The target is a DUF504 domain-containing protein from a Thermoplasmata archaeon.

Target sequence: MKIKELINKLKWHPGYDFDRVRIWYISRGKQGNIDYIDGNDIKSIGEIFIETSKASIPYHRILRIEYNGKTIFERQEK

Starting nanobody, numbered sequentially like the target: QVQLQESGGGLVMTGGSLRLSCAVSGRDTNIAVSAWFRQAPGKEREFVSGMVWEFRLTYSADSVKDRFTISRDKTKNTVYLQMNSLKPEDTAVYYCAAVRPRRGVTVSDPSNYDYWGQGTQVTVSS

All structures and effects on binding described here are computed predictions, not laboratory measurements.

With P101L+T106N in place, the binder appears in the prediction to outbind the starting design, which has no reliable placement on the target. In CDR3, L101 now rests against the target's W24, while N106 brushes the target's K30–N33 loop. Leucine on an aromatic ring is a plausible hydrophobic foothold, though the effects of the swaps cannot be separated. This candidate becomes the template for further swaps.

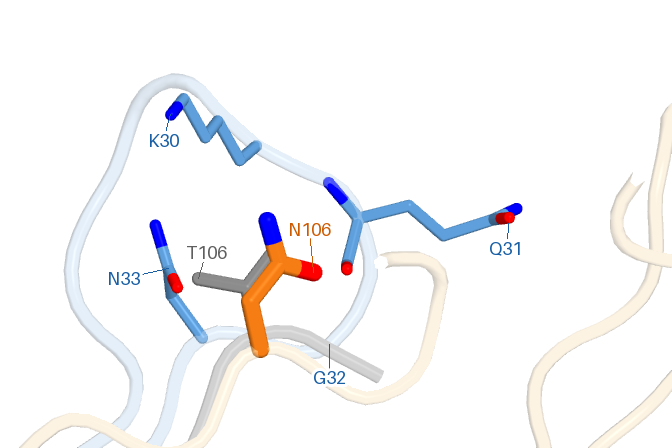
T106N beside target K30, Q31, G32 and N33, with the old side chain gray, the new one orange and target residues blue. These views use one predicted model apiece and draw its polar contacts as dashes; the description keeps to bonds found in a majority of the models.

Predicted binding by the R102T+G104P+V105I candidate surpasses that of the template. G104 made a backbone hydrogen bond to target I34, whereas P104 lies against target D35 and Y36. I105 keeps the valine's backbone bond to I34 and adds side-chain contact, and T102 only grazes target W24. The binder shifts, giving up the salt bridge from its R103 to D35 and rearranging its CDR2 contacts. A closer nonpolar fit along this target strand may explain the gain, and all three swaps are kept.

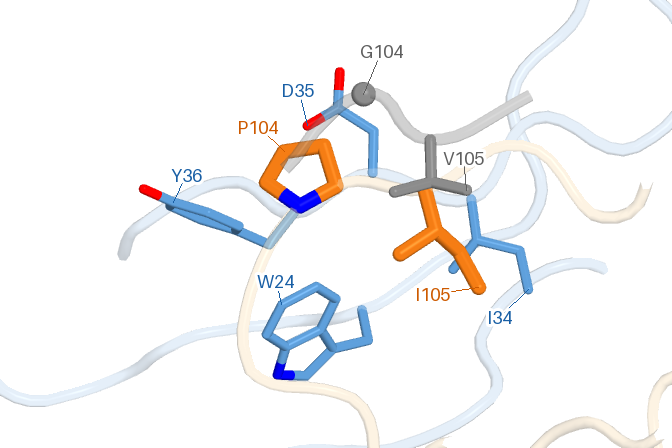
G104P and V105I with target W24, I34, D35 and Y36.

In the A32F candidate, the modelled bond with the target is stronger than in the template. The contacts do not explain why. The CDR1 alanine only skimmed target R64, the phenylalanine finds no lasting partner, and the binder's V52 and F55 lose contacts. F32 is carried forward.

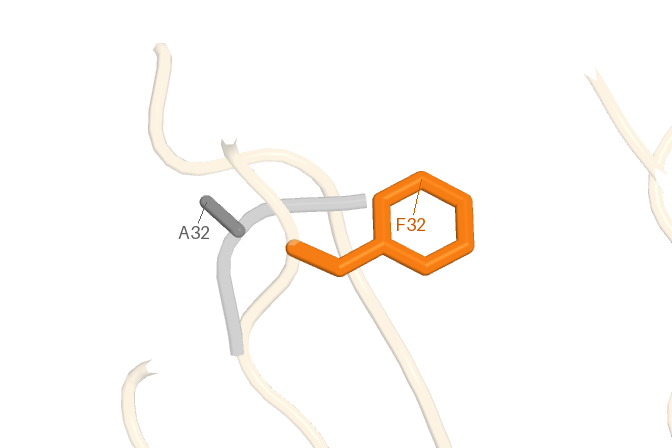
A32F, with the old binder laid onto the new pose and no target residue near enough to draw.

When Y59F+N106E is introduced into the template, predicted binding declines. In CDR2, F59 lies against target Q31 and G32 just as the tyrosine did. In this template, however, N106 hydrogen-bonds to the target's Q31 backbone and N33, and E106 makes neither bond. Glutamate is longer and lacks the amide's hydrogen donor, making it the likelier cause. Neither swap is kept.

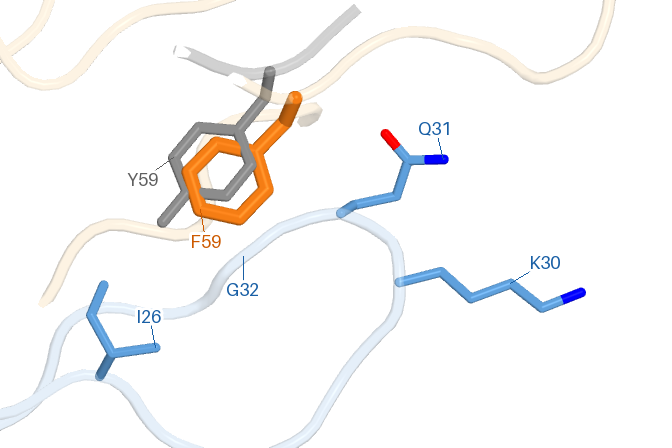
Y59F with target I26, K30, Q31 and G32.

E54S+F55V on the binder: predicted binding is up against the template. E54 formed a salt bridge with target R64 but sat close to the like charge of target E74. Neutral S54 nestles against E74 and hydrogen-bonds to the target backbone at R75 and E77. V55 keeps only R75 of the phenylalanine's partners. Elsewhere, binder R56 pairs with E77, F32 reaches target I34, and L101 trades I34 for R64. Smaller, uncharged side chains seem to let CDR2 settle along the target's tail, and the pair joins the template.

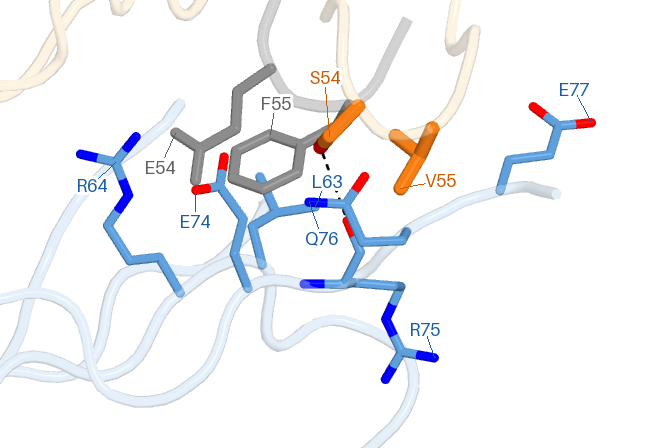
E54S and F55V with target L63, R64, E74, R75, Q76 and E77.

With R56A+L101D+I105W+N106E in place, the binder is predicted to underperform the template by a wide margin, and it can no longer be placed reliably. The swaps remove the salt bridge to target E77, put a charge where leucine met target W24, add bulk at target I34 and replace the amide that held the Q31–N33 loop. Any of these could contribute, and all are dropped.

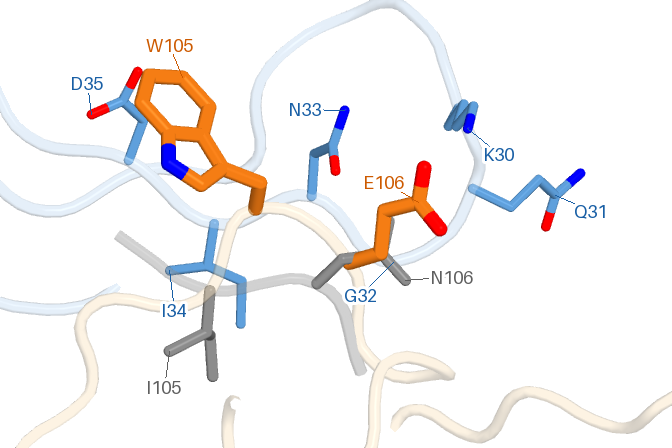
I105W and N106E near target K30–D35, with the candidate laid onto the earlier design's pose.

Computed binding by the Y59D candidate trails far behind that of the template. The tyrosine covered target Q31 and G32, but aspartate reaches only Q31, and binder N106 loses its hydrogen bonds to that same loop. The ring probably holds the loop where CDR3 can bond with it, which a short, charged side chain cannot do. Y59 stays.

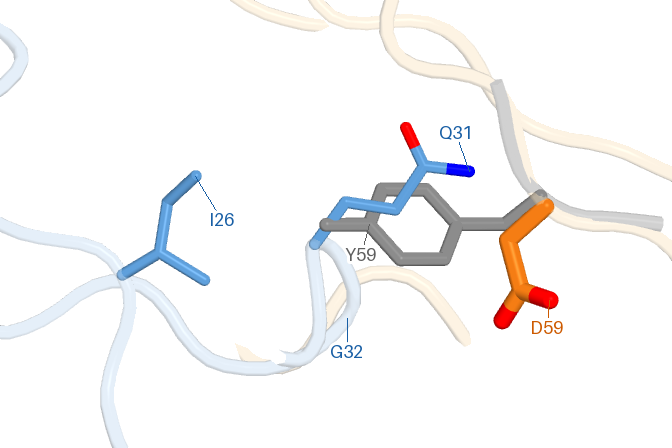
Y59D with target I26, Q31 and G32.

In the R56Y+V107S candidate, the predicted bond with the target is weaker than in the template. Y56 has no stable contact, although binder R72 takes over the salt bridge to target E77. S107 gives up the valine's backbone pairing with target G32 and bonds to Q31 and N33, while N106 loses its own bonds to those residues. Binder S54 also lets go of target R75. The serine's new bonds appear to displace existing ones, and the template is unchanged.

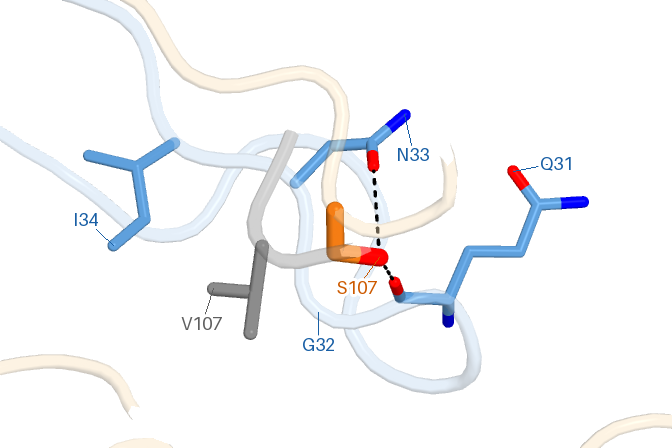
V107S with target Q31, G32, N33 and I34.

When F32E is introduced into the template, predicted binding holds about steady. By now the phenylalanine lies against target I34, L63 and R64. Glutamate exchanges this for a salt bridge to R64, at the price of approaching target E74. Binder S54 loses its bonds to the target's tail, while V52 gains contact with target I26 and L63. Gains and losses seem to cancel, and F32 remains.

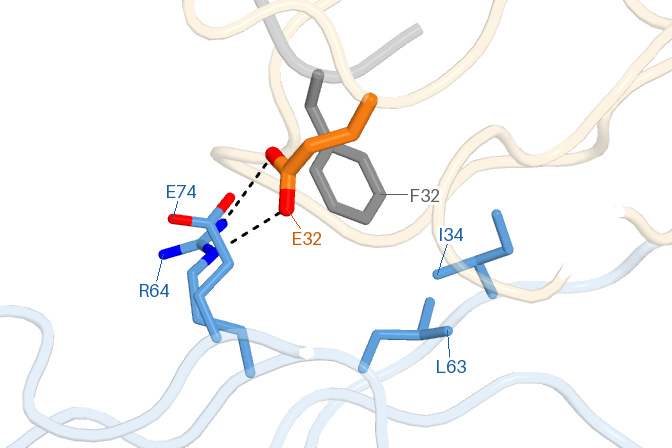
F32E with target I34, L63, R64 and E74.

V33A on the binder: computed binding rises relative to the template. The CDR1 valine only grazed target I34, and alanine has no lasting contact, so the effect is probably indirect. Removing bulk may let other residues settle, since binder L101 regains I34 and V55 reaches target L63 and E77. The gain comes even though binder R56 loses its salt bridge to E77. A33 is adopted.

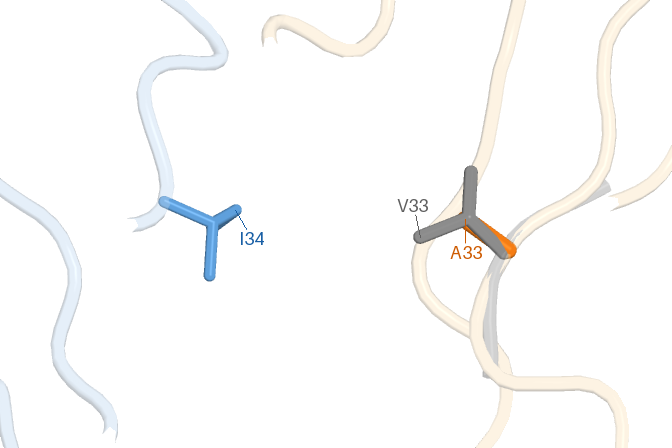
V33A beside target I34.

With V55L+R56A+P104I+I105F in place, the binder appears to fall far short of the template in the prediction. I104 touches more of the target than proline did, adding W24 and I34, and F105 preserves the backbone bond to I34. But the binder shifts. L55 loses target E77, A56 loses the arginine's contact with target K78, and S54 loses its bonds to the tail. The larger side chains may push the binder out of register, so these swaps are set aside.

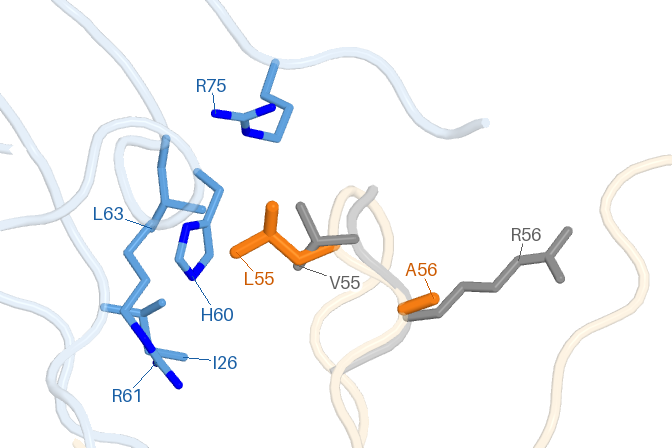
V55L and R56A with target I26, H60, R61, L63 and R75, the old binder laid onto the new pose.

Modelled binding by the L101Y+V107S candidate lags far behind that of the template, and no dependable binding position emerges. L101 sat among target W24, I34 and R64, a space that may not fit a tyrosine ring. V107 paired with target G32, a bond that serine lost earlier. This candidate cannot divide the effect between them, and it is discarded.

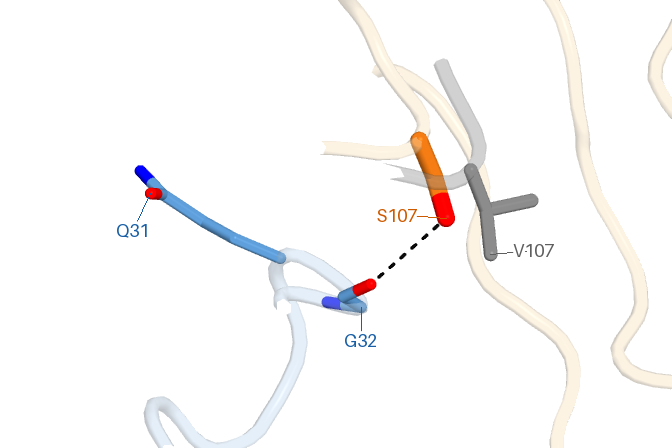
V107S near target Q31 and G32.

In the L57V+P104N+V107I candidate, the computed bond with the target is much weaker than in the template. V57 still meets target I26, and I107 keeps the backbone bond to target G32 while adding I34, although binder N106 slips off G32. N104 gains a hydrogen bond to target D35 but leaves Y36. Losing proline's rigidity and its contact with that aromatic ring may matter, but these modest changes do not clearly account for so large a drop. None is retained.

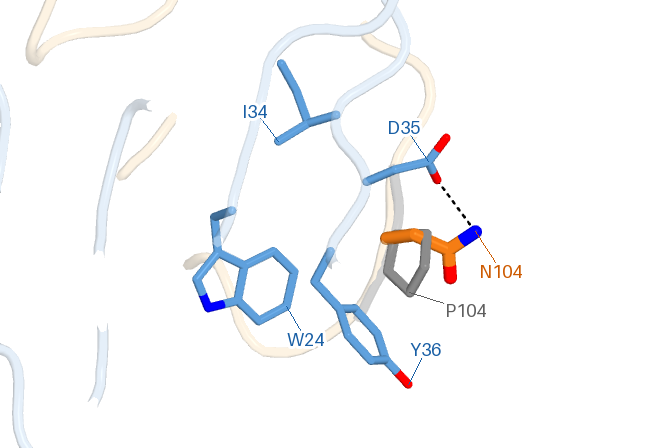
P104N with target W24, I34, D35 and Y36.

When S54E+V55W+Y59H+L101Y is introduced into the template, predicted binding falls sharply. E54 recovers the salt bridge to target R64 but gives up the serine's bonds to the tail. The binder shifts, with W55 lying across target I34, L63 and R64 while F32 loses I34 and L63. H59 only brushes target G32, and Y101 has no stable partner. The tryptophan's new contacts apparently cannot make up for so many lost anchors, and the template stands.

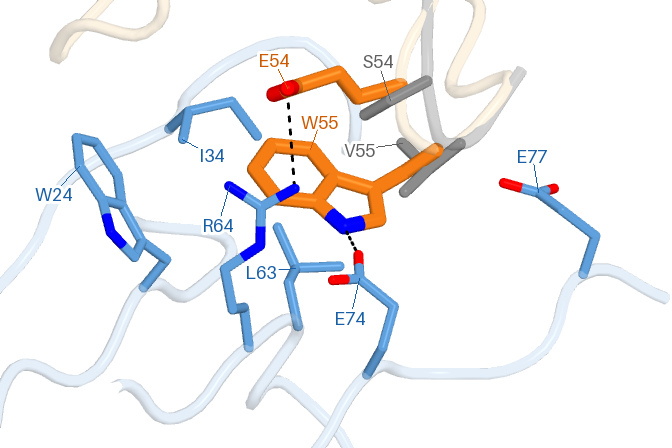
S54E and V55W with target W24, I34, L63, R64, E74 and E77, the old binder laid onto the new pose.

S54N on the binder: predicted binding is roughly level with the template. Asparagine keeps the backbone pairing with target E77, replaces the bond to target R75 with one to E74, and touches Q76. Another compact, neutral, polar residue thus seems able to do the serine's job. With no clear gain, S54 stays.

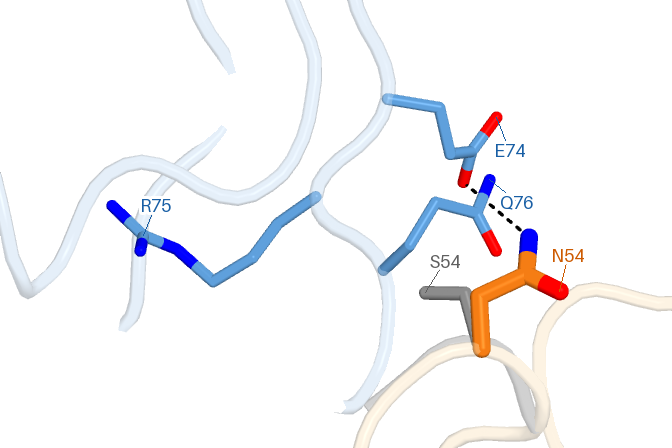
S54N with target E74, R75 and Q76.

With L101Y in place, the binder is predicted to bind far less well than the template, and its placement becomes uncertain. This swap alone is therefore enough to undo the modelled interface, and it could account for the large drops in both earlier candidates that carried it. The site formed by target W24, I34 and R64 seems to suit a compact, flexible aliphatic side chain better than a long, rigid ring. L101 is retained.

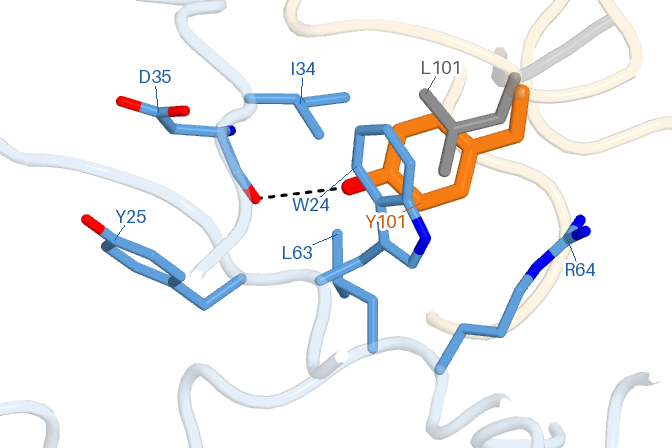
L101Y with target W24, Y25, I34, D35, L63 and R64.

Predicted binding by the V52I+R56G+S108L+S111G candidate exceeds that of the template. The direct changes are faint. I52 grazes target I34 and L63, L108 skims target Q31 and G32, and G111 stays clear of the target. G56 gives up target K78 and just reaches E77. The binder's framework residue K74 gains a salt bridge to E77, while V55, L57 and V107 lose some contact. That bridge, or removing an arginine from beside a lysine, may help, but no swap can be singled out. All four are carried forward.

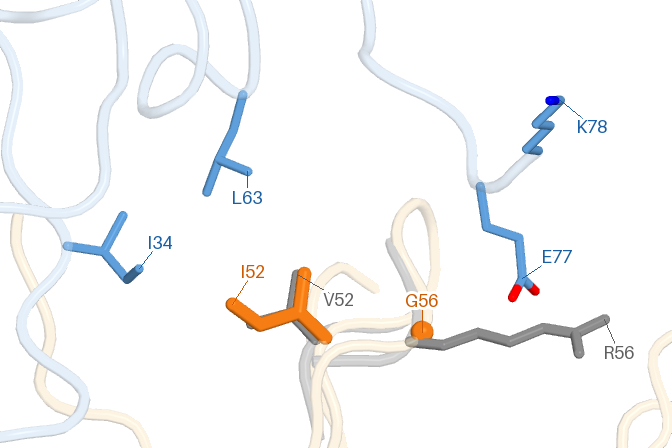
R56G and V52I with target I34, L63, E77 and K78.

In the F32D+S54D candidate, the modelled bond with the target is far weaker than in the template. D32 forms a salt bridge with target R64 but abandons I34 and L63. D54 sets a negative charge beside target E74 and loses the serine's bonds to R75 and E77. Binder L101 also leaves R64, and R72 replaces binder K74 as the partner of E77. Since glutamate was tolerated at binder position 32 earlier, D54 is the likelier cause, though it is not tested alone. Both swaps are dropped.

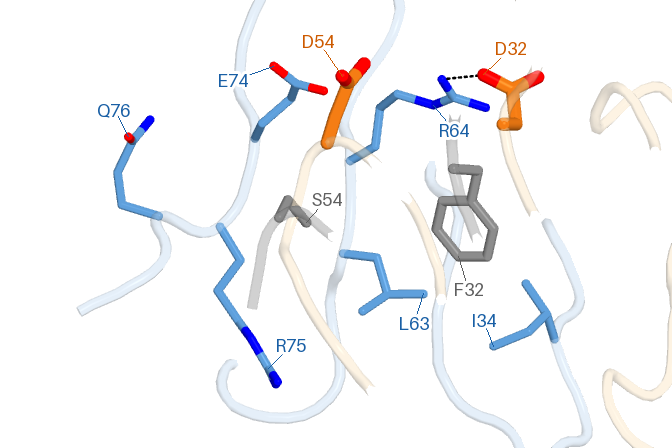
F32D and S54D with target I34, L63, R64, E74, R75 and Q76.

The best design overall is the template that took up V52I+R56G+S108L+S111G. It has a confidently modelled interface and is predicted to bind far better than the starting nanobody.

Final sequence: QVQLQESGGGLVMTGGSLRLSCAVSGRDTNIFASAWFRQAPGKEREFVSGMIWSVGLTYSADSVKDRFTISRDKTKNTVYLQMNSLKPEDTAVYYCAAVRLTRPINVLDPGNYDYWGQGTQVTVSS

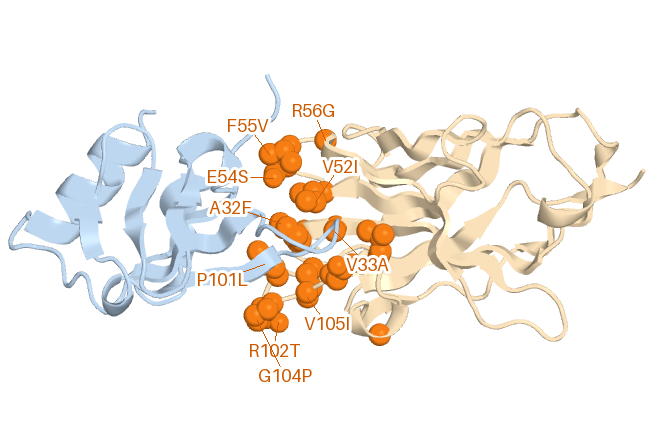
The final complex, with the target pale blue, the binder pale orange and side chains that differ from the start as orange spheres.

Against this target, the predictions favor a CDR3 that runs along the Q31–Y36 stretch. Binder P104 rests on target D35 and Y36, I105 and V107 pair backbone to backbone with target I34 and G32, and the amide of N106 bonds to Q31 and N33. An aromatic ring at binder position 59, tyrosine in the best design, supports the same loop. Position 101 wants a medium-sized aliphatic side chain, here leucine, among target W24, I34 and R64.

Near the target's tail, the predictions favor serine or asparagine at binder position 54 and a modest hydrophobe at 55, against target L63 and R75. Binder F32 covers target I34 and L63, though glutamate does about as well, and alanine is preferred to valine at 33. Framework K74 supplies a positive partner for target E77.

The clearest things to avoid are tyrosine at binder position 101 and aspartate at 59. Acidic residues at 54 or 106, serine at 107 and bulkier residues at 55 or 105 also accompany weaker predicted binding, though only in combination with other swaps. A new salt bridge to target R64 brings no predicted gain when it costs the backbone bonds to the tail.